# Substitutions in a minibinder against a DUF4440 domain-containing protein

The target is a DUF4440 domain-containing protein from Sphingobacteriaceae.

Target sequence: MLSFCYSLGNAKIRQETVSDQRDEILSLSEKKWKWMMDRQIDSLHVLFDENIVSRQPEIRMDKAGQLDAIKNGNIRYKHINILETDIQIVDNISTLLTKVEFNFLGRKESEIKYVTEVYKKSSNDWKLILFQISPV

Starting binder sequence: SERSARVYRPSAGFYRRSAEQFAEALRELTSTPSFDDRDKRSLVALLAAFLRRAERAARRRRR

In silico complex, binder last:
């Protein structure tokens, strides 16, 4: 609520707004992984920008390709464990870098990868535009 | 039970590898209709920030 304590709160409001954006991106990424594990295509469809680029590891997919891979079970995440995290925001673009341990359905060995997620904020919503998995 | 969250500050290798992959993807991102010229400048600034964080992480080596 911007209507109270303006003389005191302006600097704090700006700091909390930046912190709020970082928390928002972290929460959104956690939801994305849960939606991918649970194969919730409608939620992923809303999150993905129409021009999303997905790079995994050697396969480039557009929005339909990434959604189909999850929908058809070509990619089945069983567990996701976030080991390292960094968020940077410039204007309406944010980058979330993570080191992630993956467990896939039907495999015993985990894999560790770097994941890059780029989001663009339009109006009040962040949309995922890059989803990239890279070897460590 | 403990907060056993392996909350590591990311290593220099993490940032360098991520910057390399981000730079490769940048060509595709800069040609997508979703990004205007200001967005493209923000992407370049983000790449530069990765490299600065890689340098800072490298300086944090153990004694």
């Amino acid at each position: 609520m911007l209507s109270f304590c303006y003389s005191l709160g302006n600097a704090k409001i700006r700091q909390e707004t930046v912190s709020d954006q970082r928390d928002e991106i972290l929460s959104l990424s956690e939801k994305k992984w849960k939606w991918m594990m649970d194969r919730q295509i409608d939620s992923l469809h809303v999150l993905f920008d129409e021009n999303i680029v997905s790079r995994q590891p050697e396969i480039r997919m557009d929005k339909a390709g990434q959604l189909d891979a999850i929908k058809n079970g070509n990619i089945r995440y069983k567990h996701i464990n976030i080991l390292e995290t960094d968020i940077q925001i410039v204007d309406n673009i944010s980058t979330l870098l993570t080191k992630v341990e993956f467990n896939f359905l039907g495999r015993k060995e985990s894999e560790i990868k770097y994941v890059t997620e780029v989001y663009k904020k339009s109006s009040n919503d962040w949309k995922l535009i890059l989803f990239q998995i890279s070897p460590v | 039970s403990e907060r056993s969250a392996r909350v590591y500050r990311p290593s220099a290798g993490f940032y360098r590898r991520s910057a390399e992959q981000f730079a490769e993807a940048l060509r595709e991102l800069t040609s997508t209709p979703s990004f205007d010229d200001r967005d493209k400048r923000s992407l370049v600034a983000l790449l530069a920030a990765f490299l600065r964080r890689a340098e800072r992480a490298a300086r944090r080596r153990r004694r």

All structures here are predicted, and every binding outcome is computed from their interfaces rather than measured.

## Phenylalanine in place of Pro10, tyrosine in place of Phe14

Q: The binder's loop residue Pro10 grazes target Glu84 and Thr85, while Phe14, in its first helix, rests on target Leu97, Thr98 and Tyr114. What do these two substitutions do?

A: Predicted binding is essentially unchanged, so the starting sequence remains the working design. Phe10 covers a broad patch including target Leu97 and Lys99, and Tyr14 hydrogen-bonds to target Thr116. Small losses nearby may cancel these gains.

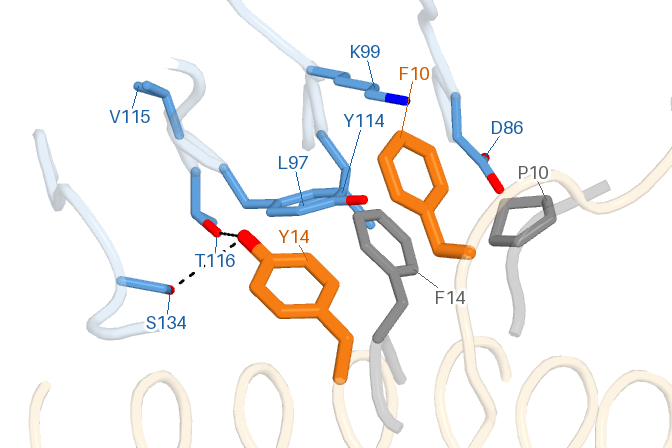
Phe10 and Tyr14 near target Leu97, Tyr114 and Thr116, with old side chains gray, new ones orange and target residues blue. Each close-up shows one of several predicted models, with close polar atoms joined by dashes; the text counts only contacts that most of the models share.

## Arginine in place of Phe14, histidine in place of Gln21

Q: Binder Phe14 lies on target Leu97, Thr98 and Tyr114. Binder Gln21 touches target Ser134, and its backbone hydrogen-bonds to target Gln132. How does this mutant compare?

A: It scores below the working design. Arg14 keeps only Tyr114, and His21 leans on target Gln132 and Pro135 without the hydrogen bond. Losing an aromatic ring over Leu97 is a plausible cost, though either substitution could be responsible.

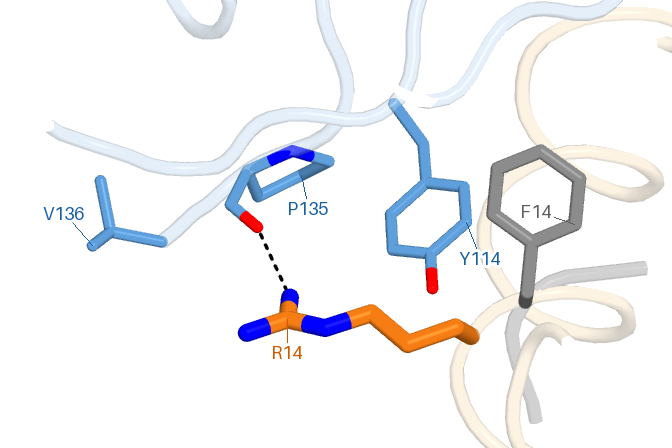
Arginine in place of Phe14, with target Tyr114, Pro135 and Val136.

## Phenylalanine in place of Leu29, asparagine in place of Arg38

Q: Leu29, in the binder's first helix, meets target Ile129 and Leu130. Arg38, in its second, forms a salt bridge with target Asp91. What follows from replacing both?

A: Predicted binding is reduced. Phe29 keeps both partners and adds target Val53, but the short, neutral Asn38 has no lasting contact. The missing salt bridge may be the cause, or the ring may fit poorly.

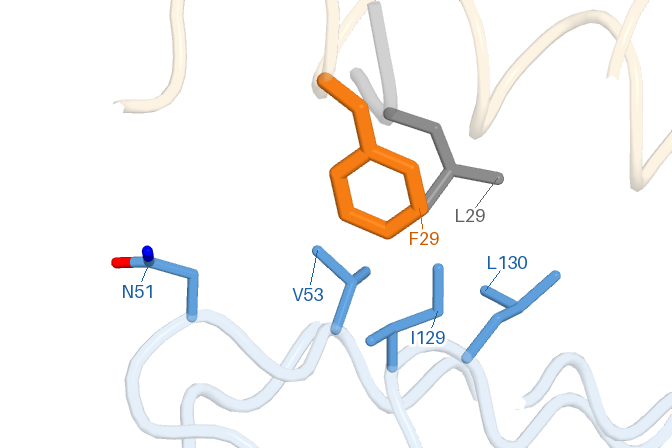
Phenylalanine in place of Leu29, with target Val53, Ile129 and Leu130.

## Isoleucine in place of Ala49

Q: Ala49, in the binder's second helix, only just reaches target Gln88. How does a larger, branched side chain fare?

A: It is predicted to boost binding, and this mutant becomes the working design. Ile49 settles against Gln88, probably burying surface that a methyl group leaves exposed. Even a polar target residue offers carbon atoms to pack against.

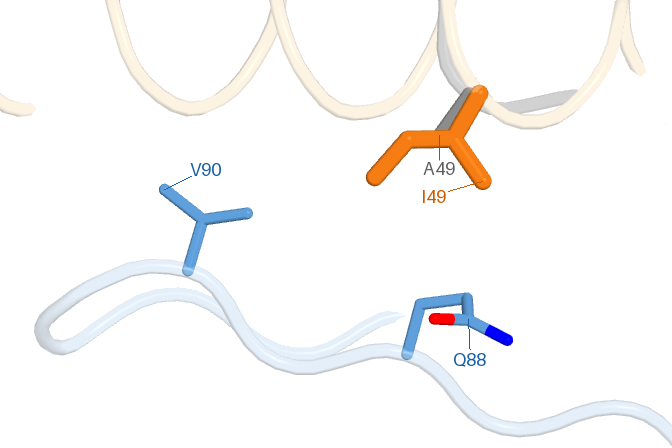
Isoleucine in place of Ala49, with target Gln88 and Val90.

## Tyrosine in place of Phe35, glutamine in place of Leu46

Q: Phe35, in the loop between the binder's helices, touches target Ile93, Lys120 and Ile129. Binder Leu46 sits on target Gln88, Val90, Ile93 and Thr95. What does added polarity do?

A: Predicted binding stays about level, and neither substitution is kept. Tyr35 hydrogen-bonds to target Asp49, and Gln46 to the target backbone at Gln88 and Ile93. Tyr35 leaves Ile93 and Gln46 leaves Thr95, so gains and losses may balance.

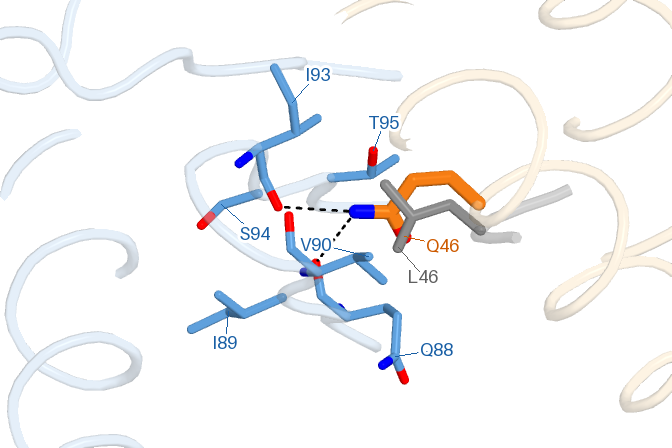
Glutamine in place of Leu46, with target Gln88, Val90, Ile93 and Thr95.

## Arginine in place of Tyr8, glutamate in place of Asp39, alanine in place of Ser42

Q: Binder Tyr8 skims target Leu83. In the second helix, Asp39 touches target Ile93 and pairs with Lys120, while Ser42 contacts target Val90 and Ile93 and hydrogen-bonds to Asp91. How does the triple mutant do?

A: It is favored by the calculation, and all three substitutions join the working design. The longer Glu39 keeps the salt bridge and adds a hydrogen bond to target Asn92. Ala42 gives up its hydrogen bond but plausibly suits the nonpolar Val90 and Ile93, while Arg8 hardly touches the target. Their separate contributions are unknown.

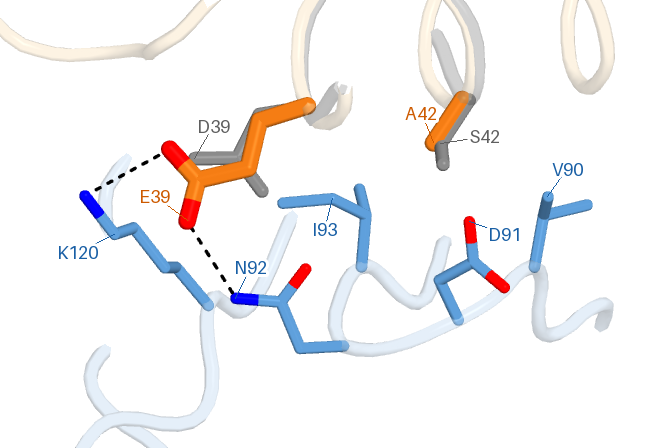
Glutamate in place of Asp39 and alanine in place of Ser42, with target Val90, Asn92, Ile93 and Lys120.

## Aspartate in place of Glu24, isoleucine in place of Ala25, lysine in place of Arg38

Q: Binder Glu24 and Arg38 form salt bridges with target Arg55 and Asp91, respectively, and binder Ala25 faces target Leu130. What happens when the charges stay but the shapes change?

A: The model finds this mutant less likely to bind. Asp24 holds its salt bridge, but Lys38 scarcely reaches Asp91. Ile25 presses on target Arg55, Leu130 and Gln132, and binder Phe22 loses target Val118. Crowding or the lost charge pair could explain the drop.

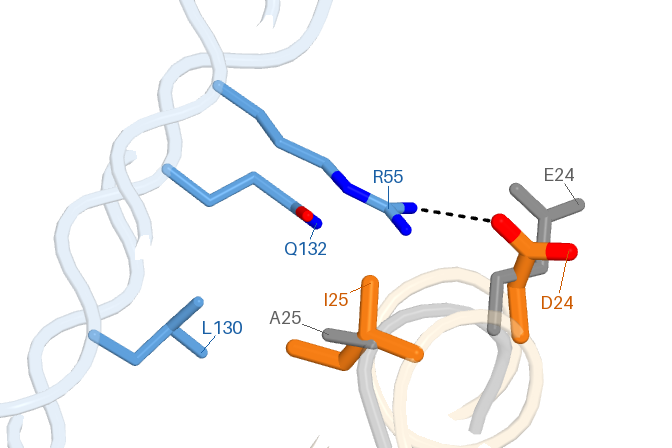
Aspartate in place of Glu24 and isoleucine in place of Ala25, with target Arg55, Leu130 and Gln132.

## Leucine in place of Phe22

Q: Phe22, in the binder's first helix, lies against target Thr95 and Val118. How does a different hydrophobic residue compare?

A: Leucine is predicted to diminish binding. It makes only glancing contact with these residues and their neighbours, suggesting that it is too small for the space the ring fills.

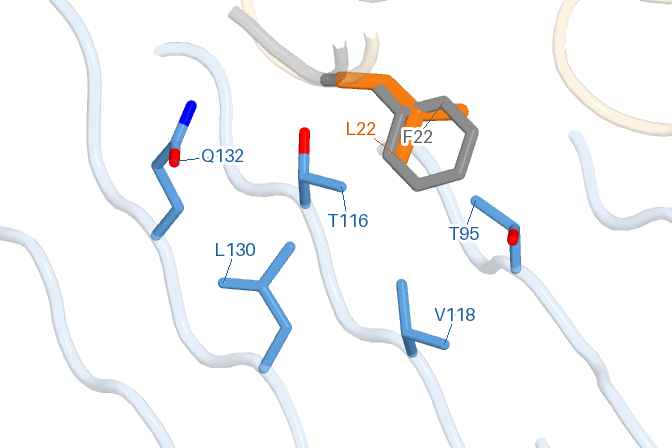
Leucine in place of Phe22, with target Thr95, Thr116, Val118 and Leu130.

## Isoleucine in place of Arg53

Q: Arg53, in the binder's second helix, forms a salt bridge with target Asp86. What does a nonpolar substitution do here?

A: It is disfavored by the calculation. Ile53 merely brushes target Asp86 and Gln88, and the bridge from binder Arg38 to target Asp91 also disappears. Arginine's reach and positive charge both seem useful beside this acidic residue.

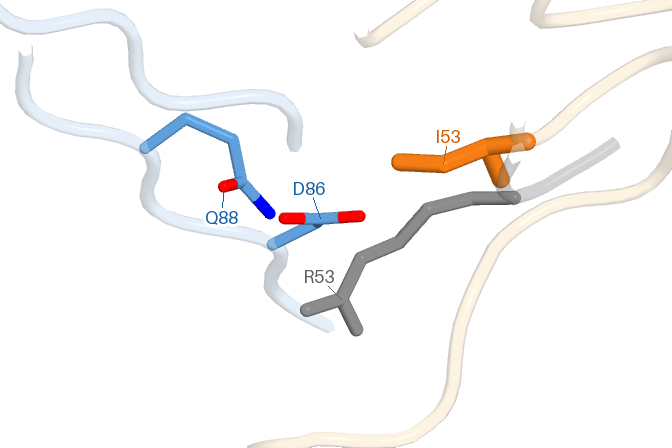
Isoleucine in place of Arg53, with target Asp86 and Gln88.

## Proline in place of Ser4, asparagine in place of Glu28, glutamate in place of Ala42

Q: Binder Ser4 has no regular partner, Glu28 touches target Val53 and bridges to Arg55 and Arg60, and binder Ala42 rests on target Val90 and Ile93. Where does this mutant land?

A: It scores below the working design. Pro4 grazes target Ile82, Asn28 trades salt bridges for hydrogen bonds to target Arg55 and Gln132, and Glu42 puts negative charge beside target Asp91. Both changes in charge look costly, but neither is tested alone.

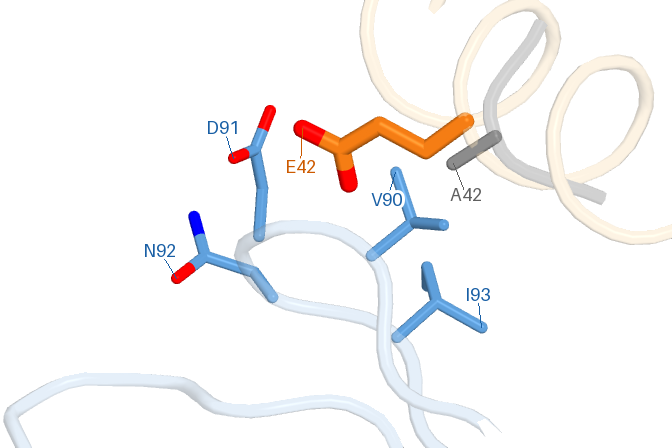
Glutamate in place of Ala42, with target Val90, Asp91 and Ile93.

## Glycine in place of Gln21, tyrosine in place of Phe35

Q: Binder Gln21 hydrogen-bonds to target Ser134 and, through its backbone, to Gln132. Binder Phe35 touches target Ile93, Lys120 and Ile129. What does this pair of substitutions do?

A: Predicted binding is improved, and both are carried forward. Gly21 retains only the backbone bond, and Tyr35 keeps Lys120 and Ile129. Binder Phe14 now reaches target Asp86, and Phe22 reaches target Thr116. The first helix may sit closer, though neither substitution can be credited alone.

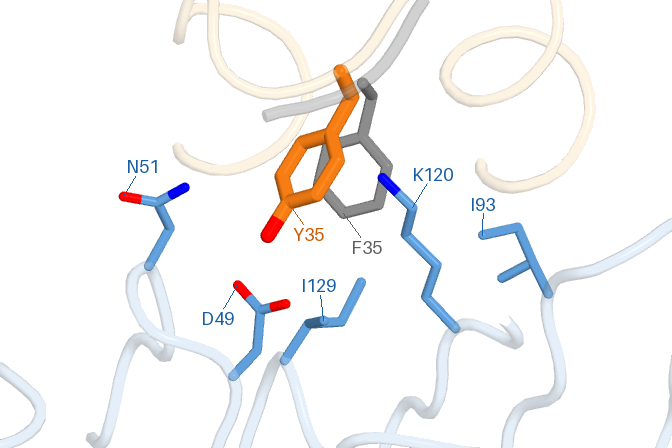
Tyrosine in place of Phe35, with target Asp49, Lys120 and Ile129.

## Alanine in place of Glu20

Q: Glu20, in the binder's first helix, makes no consistent target contact. Does its charge matter?

A: Predicted binding is about the same, and Glu20 stays. Ala20 has no partner either, as expected for a position outside the interface.

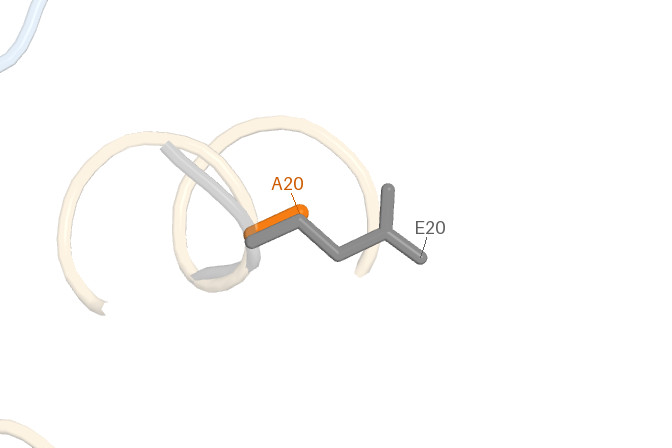
Alanine in place of Glu20, with no target residue near enough to draw.

## Glutamine in place of Leu46

Q: Binder Leu46 now covers target Gln88, Ile89, Val90, Ile93 and Thr95. How does glutamine fare as a single substitution?

A: The mutant is less likely to bind, by the model. Gln46 hydrogen-bonds to Thr95 and the target backbone but packs less widely, and binder Phe22 loses target Thr116 and Val118. The bonds probably fail to repay burying a polar group. Glutamine's earlier neutral result came in another background, where adding Tyr35 may have masked a cost.

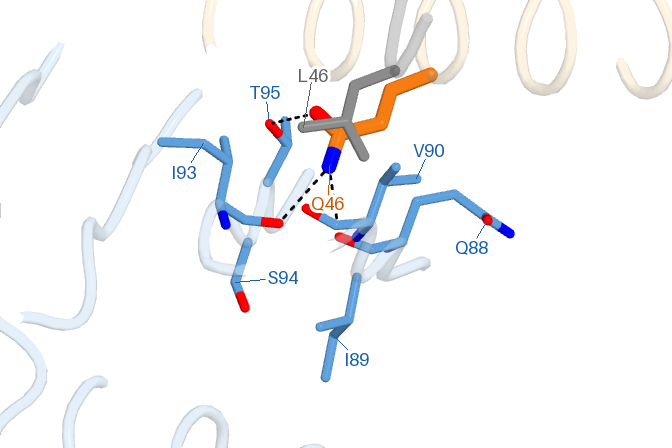
Glutamine in place of Leu46, with target Gln88, Ile89, Val90, Ile93 and Thr95.

## Glycine in place of Ala25

Q: Ala25, in the binder's first helix, touches target Leu130. What does removing its methyl group do?

A: The mutant scores above the working design and replaces it. Gly25 has only slight contact with the target, while binder Leu29 gains target Ile129. Glycine usually destabilizes helices, but here it may permit a closer fit, consistent with the setback for the Ile25 mutant.

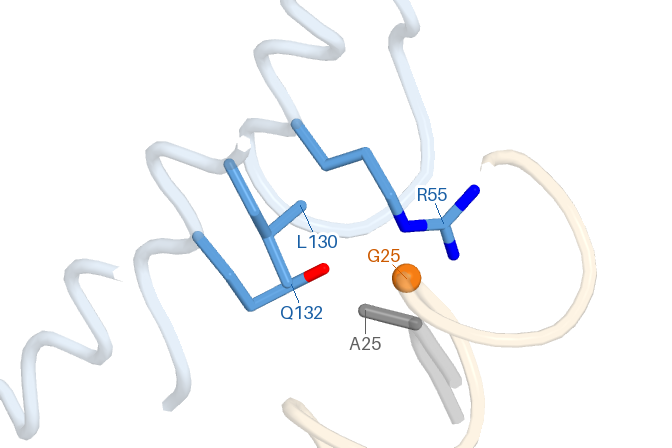
Glycine in place of Ala25, with target Arg55, Leu130 and Gln132.

## Alanine in place of Arg6, arginine in place of Glu24

Q: Binder Arg6 has no settled contact, while Glu24 pairs with target Arg55. How does this mutant, with its charge reversal, perform?

A: Predicted binding is effectively unchanged, and the working design stands. Ala6 stays free. Arg24 sits near the like-charged Arg55, but pairs with target Glu58 and touches Pro135, perhaps compensating.

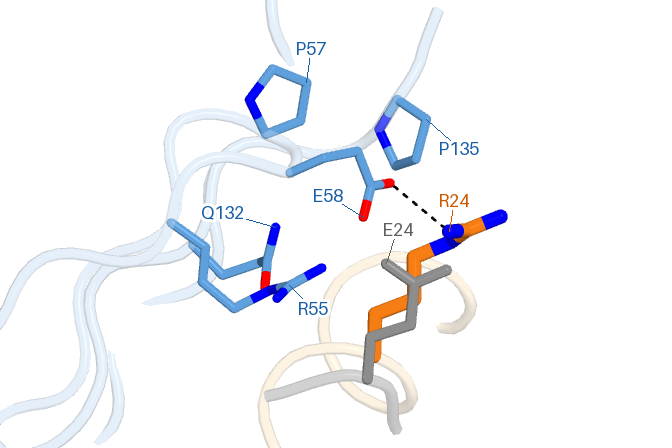
Arginine in place of Glu24, with target Arg55, Glu58 and Pro135.

## Serine in place of Leu46

Q: Binder Leu46 spans the target patch around Val90, Ile93 and Thr95. What does a small polar residue do there?

A: Serine is predicted to diminish binding. It hardly reaches the target, and binder Tyr15 and Phe22 also lose contacts. Together with the glutamine result, this suggests a need for both bulk and nonpolar character.

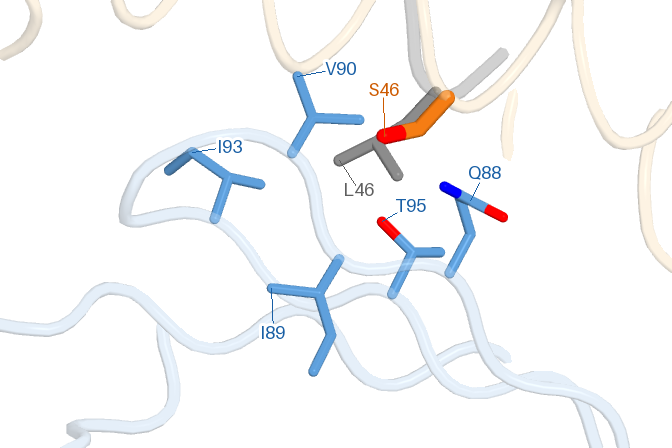
Serine in place of Leu46, with target Gln88, Val90, Ile93 and Thr95.

## Arginine in place of Glu24

Q: Binder Glu24 still pairs with target Arg55. What does the reversal do by itself?

A: It scores about level with the working design and is not kept. This time Arg24 only skims target Arg55 and Glu58, so the original salt bridge appears dispensable even without a replacement.

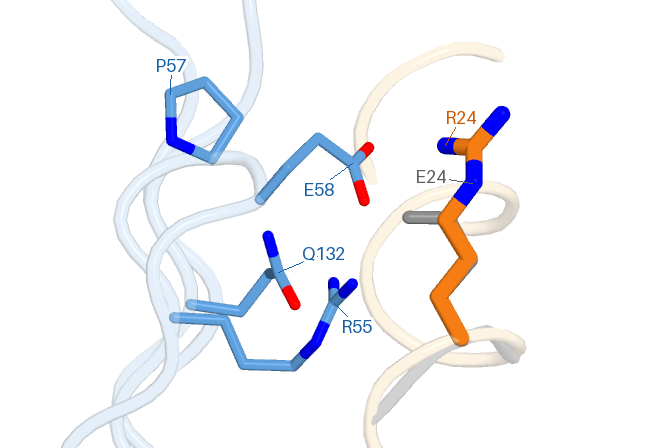
Arginine in place of Glu24, with target Arg55, Pro57 and Glu58.

## Serine in place of Val7

Q: Val7, in the binder's N-terminal loop, has no persistent target contact. Does polarity matter here?

A: Predicted binding is much the same, and Val7 stays. Ser7 also finds no partner, so this position probably contributes little.

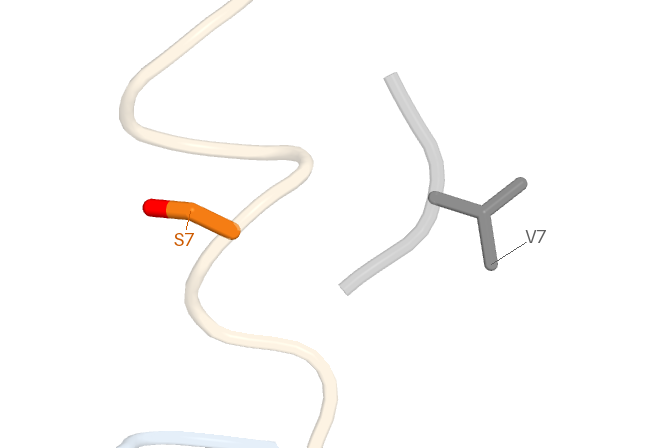
Serine in place of Val7, with no target residue near enough to draw.

## The final design and what the target wants

The best design carries Arg8, Gly21, Gly25, Tyr35, Glu39, Ala42 and Ile49. It scores far above the start, and its interface is predicted with confidence.

Final binder sequence: SERSARVRRPSAGFYRRSAEGFAEGLRELTSTPSYDDREKRALVALLAIFLRRAERAARRRRR

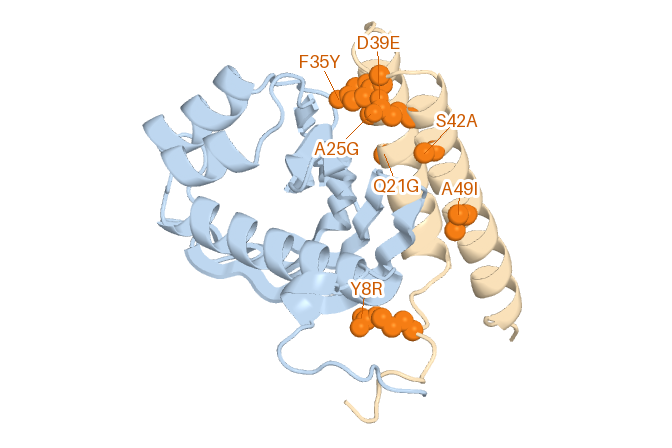
The final complex, with the target pale blue, the binder pale orange and side chains that differ from the start as orange spheres.

The predictions favor two helices laying nonpolar side chains across the target's strands. On the binder's first helix, these are aromatic rings at 14 and 15 over target Leu97, Phe22 by target Val118, and Leu29 on target Ile129 and Leu130. On the second, Leu46 covers target Val90, Ile93 and Thr95, with Ile49 and Phe50 against target Gln88. Binder positions 15 and 50 are supported by contacts only, as neither is varied.

Small residues appear to suit the close approaches: glycine at binder position 25 and, on evidence from combined substitutions, glycine at 21 and alanine at 42. Around this core, the predictions favor complementary charges, most clearly binder Arg53 with target Asp86. Less certain are binder Arg38 with target Asp91, binder Glu28 with target Arg55 and Arg60, and binder Glu39 with target Lys120, which Tyr35 also touches. Binder positions 6, 7, 20 and 24 tolerate the substitutions tried.

The calculation disfavors shrinking binder Phe22, making Leu46 polar and removing the charge of Arg53. Bulk at binder position 25 and an acid at 42 also look risky, and extra hydrogen bonds are no reliable substitute for close nonpolar packing.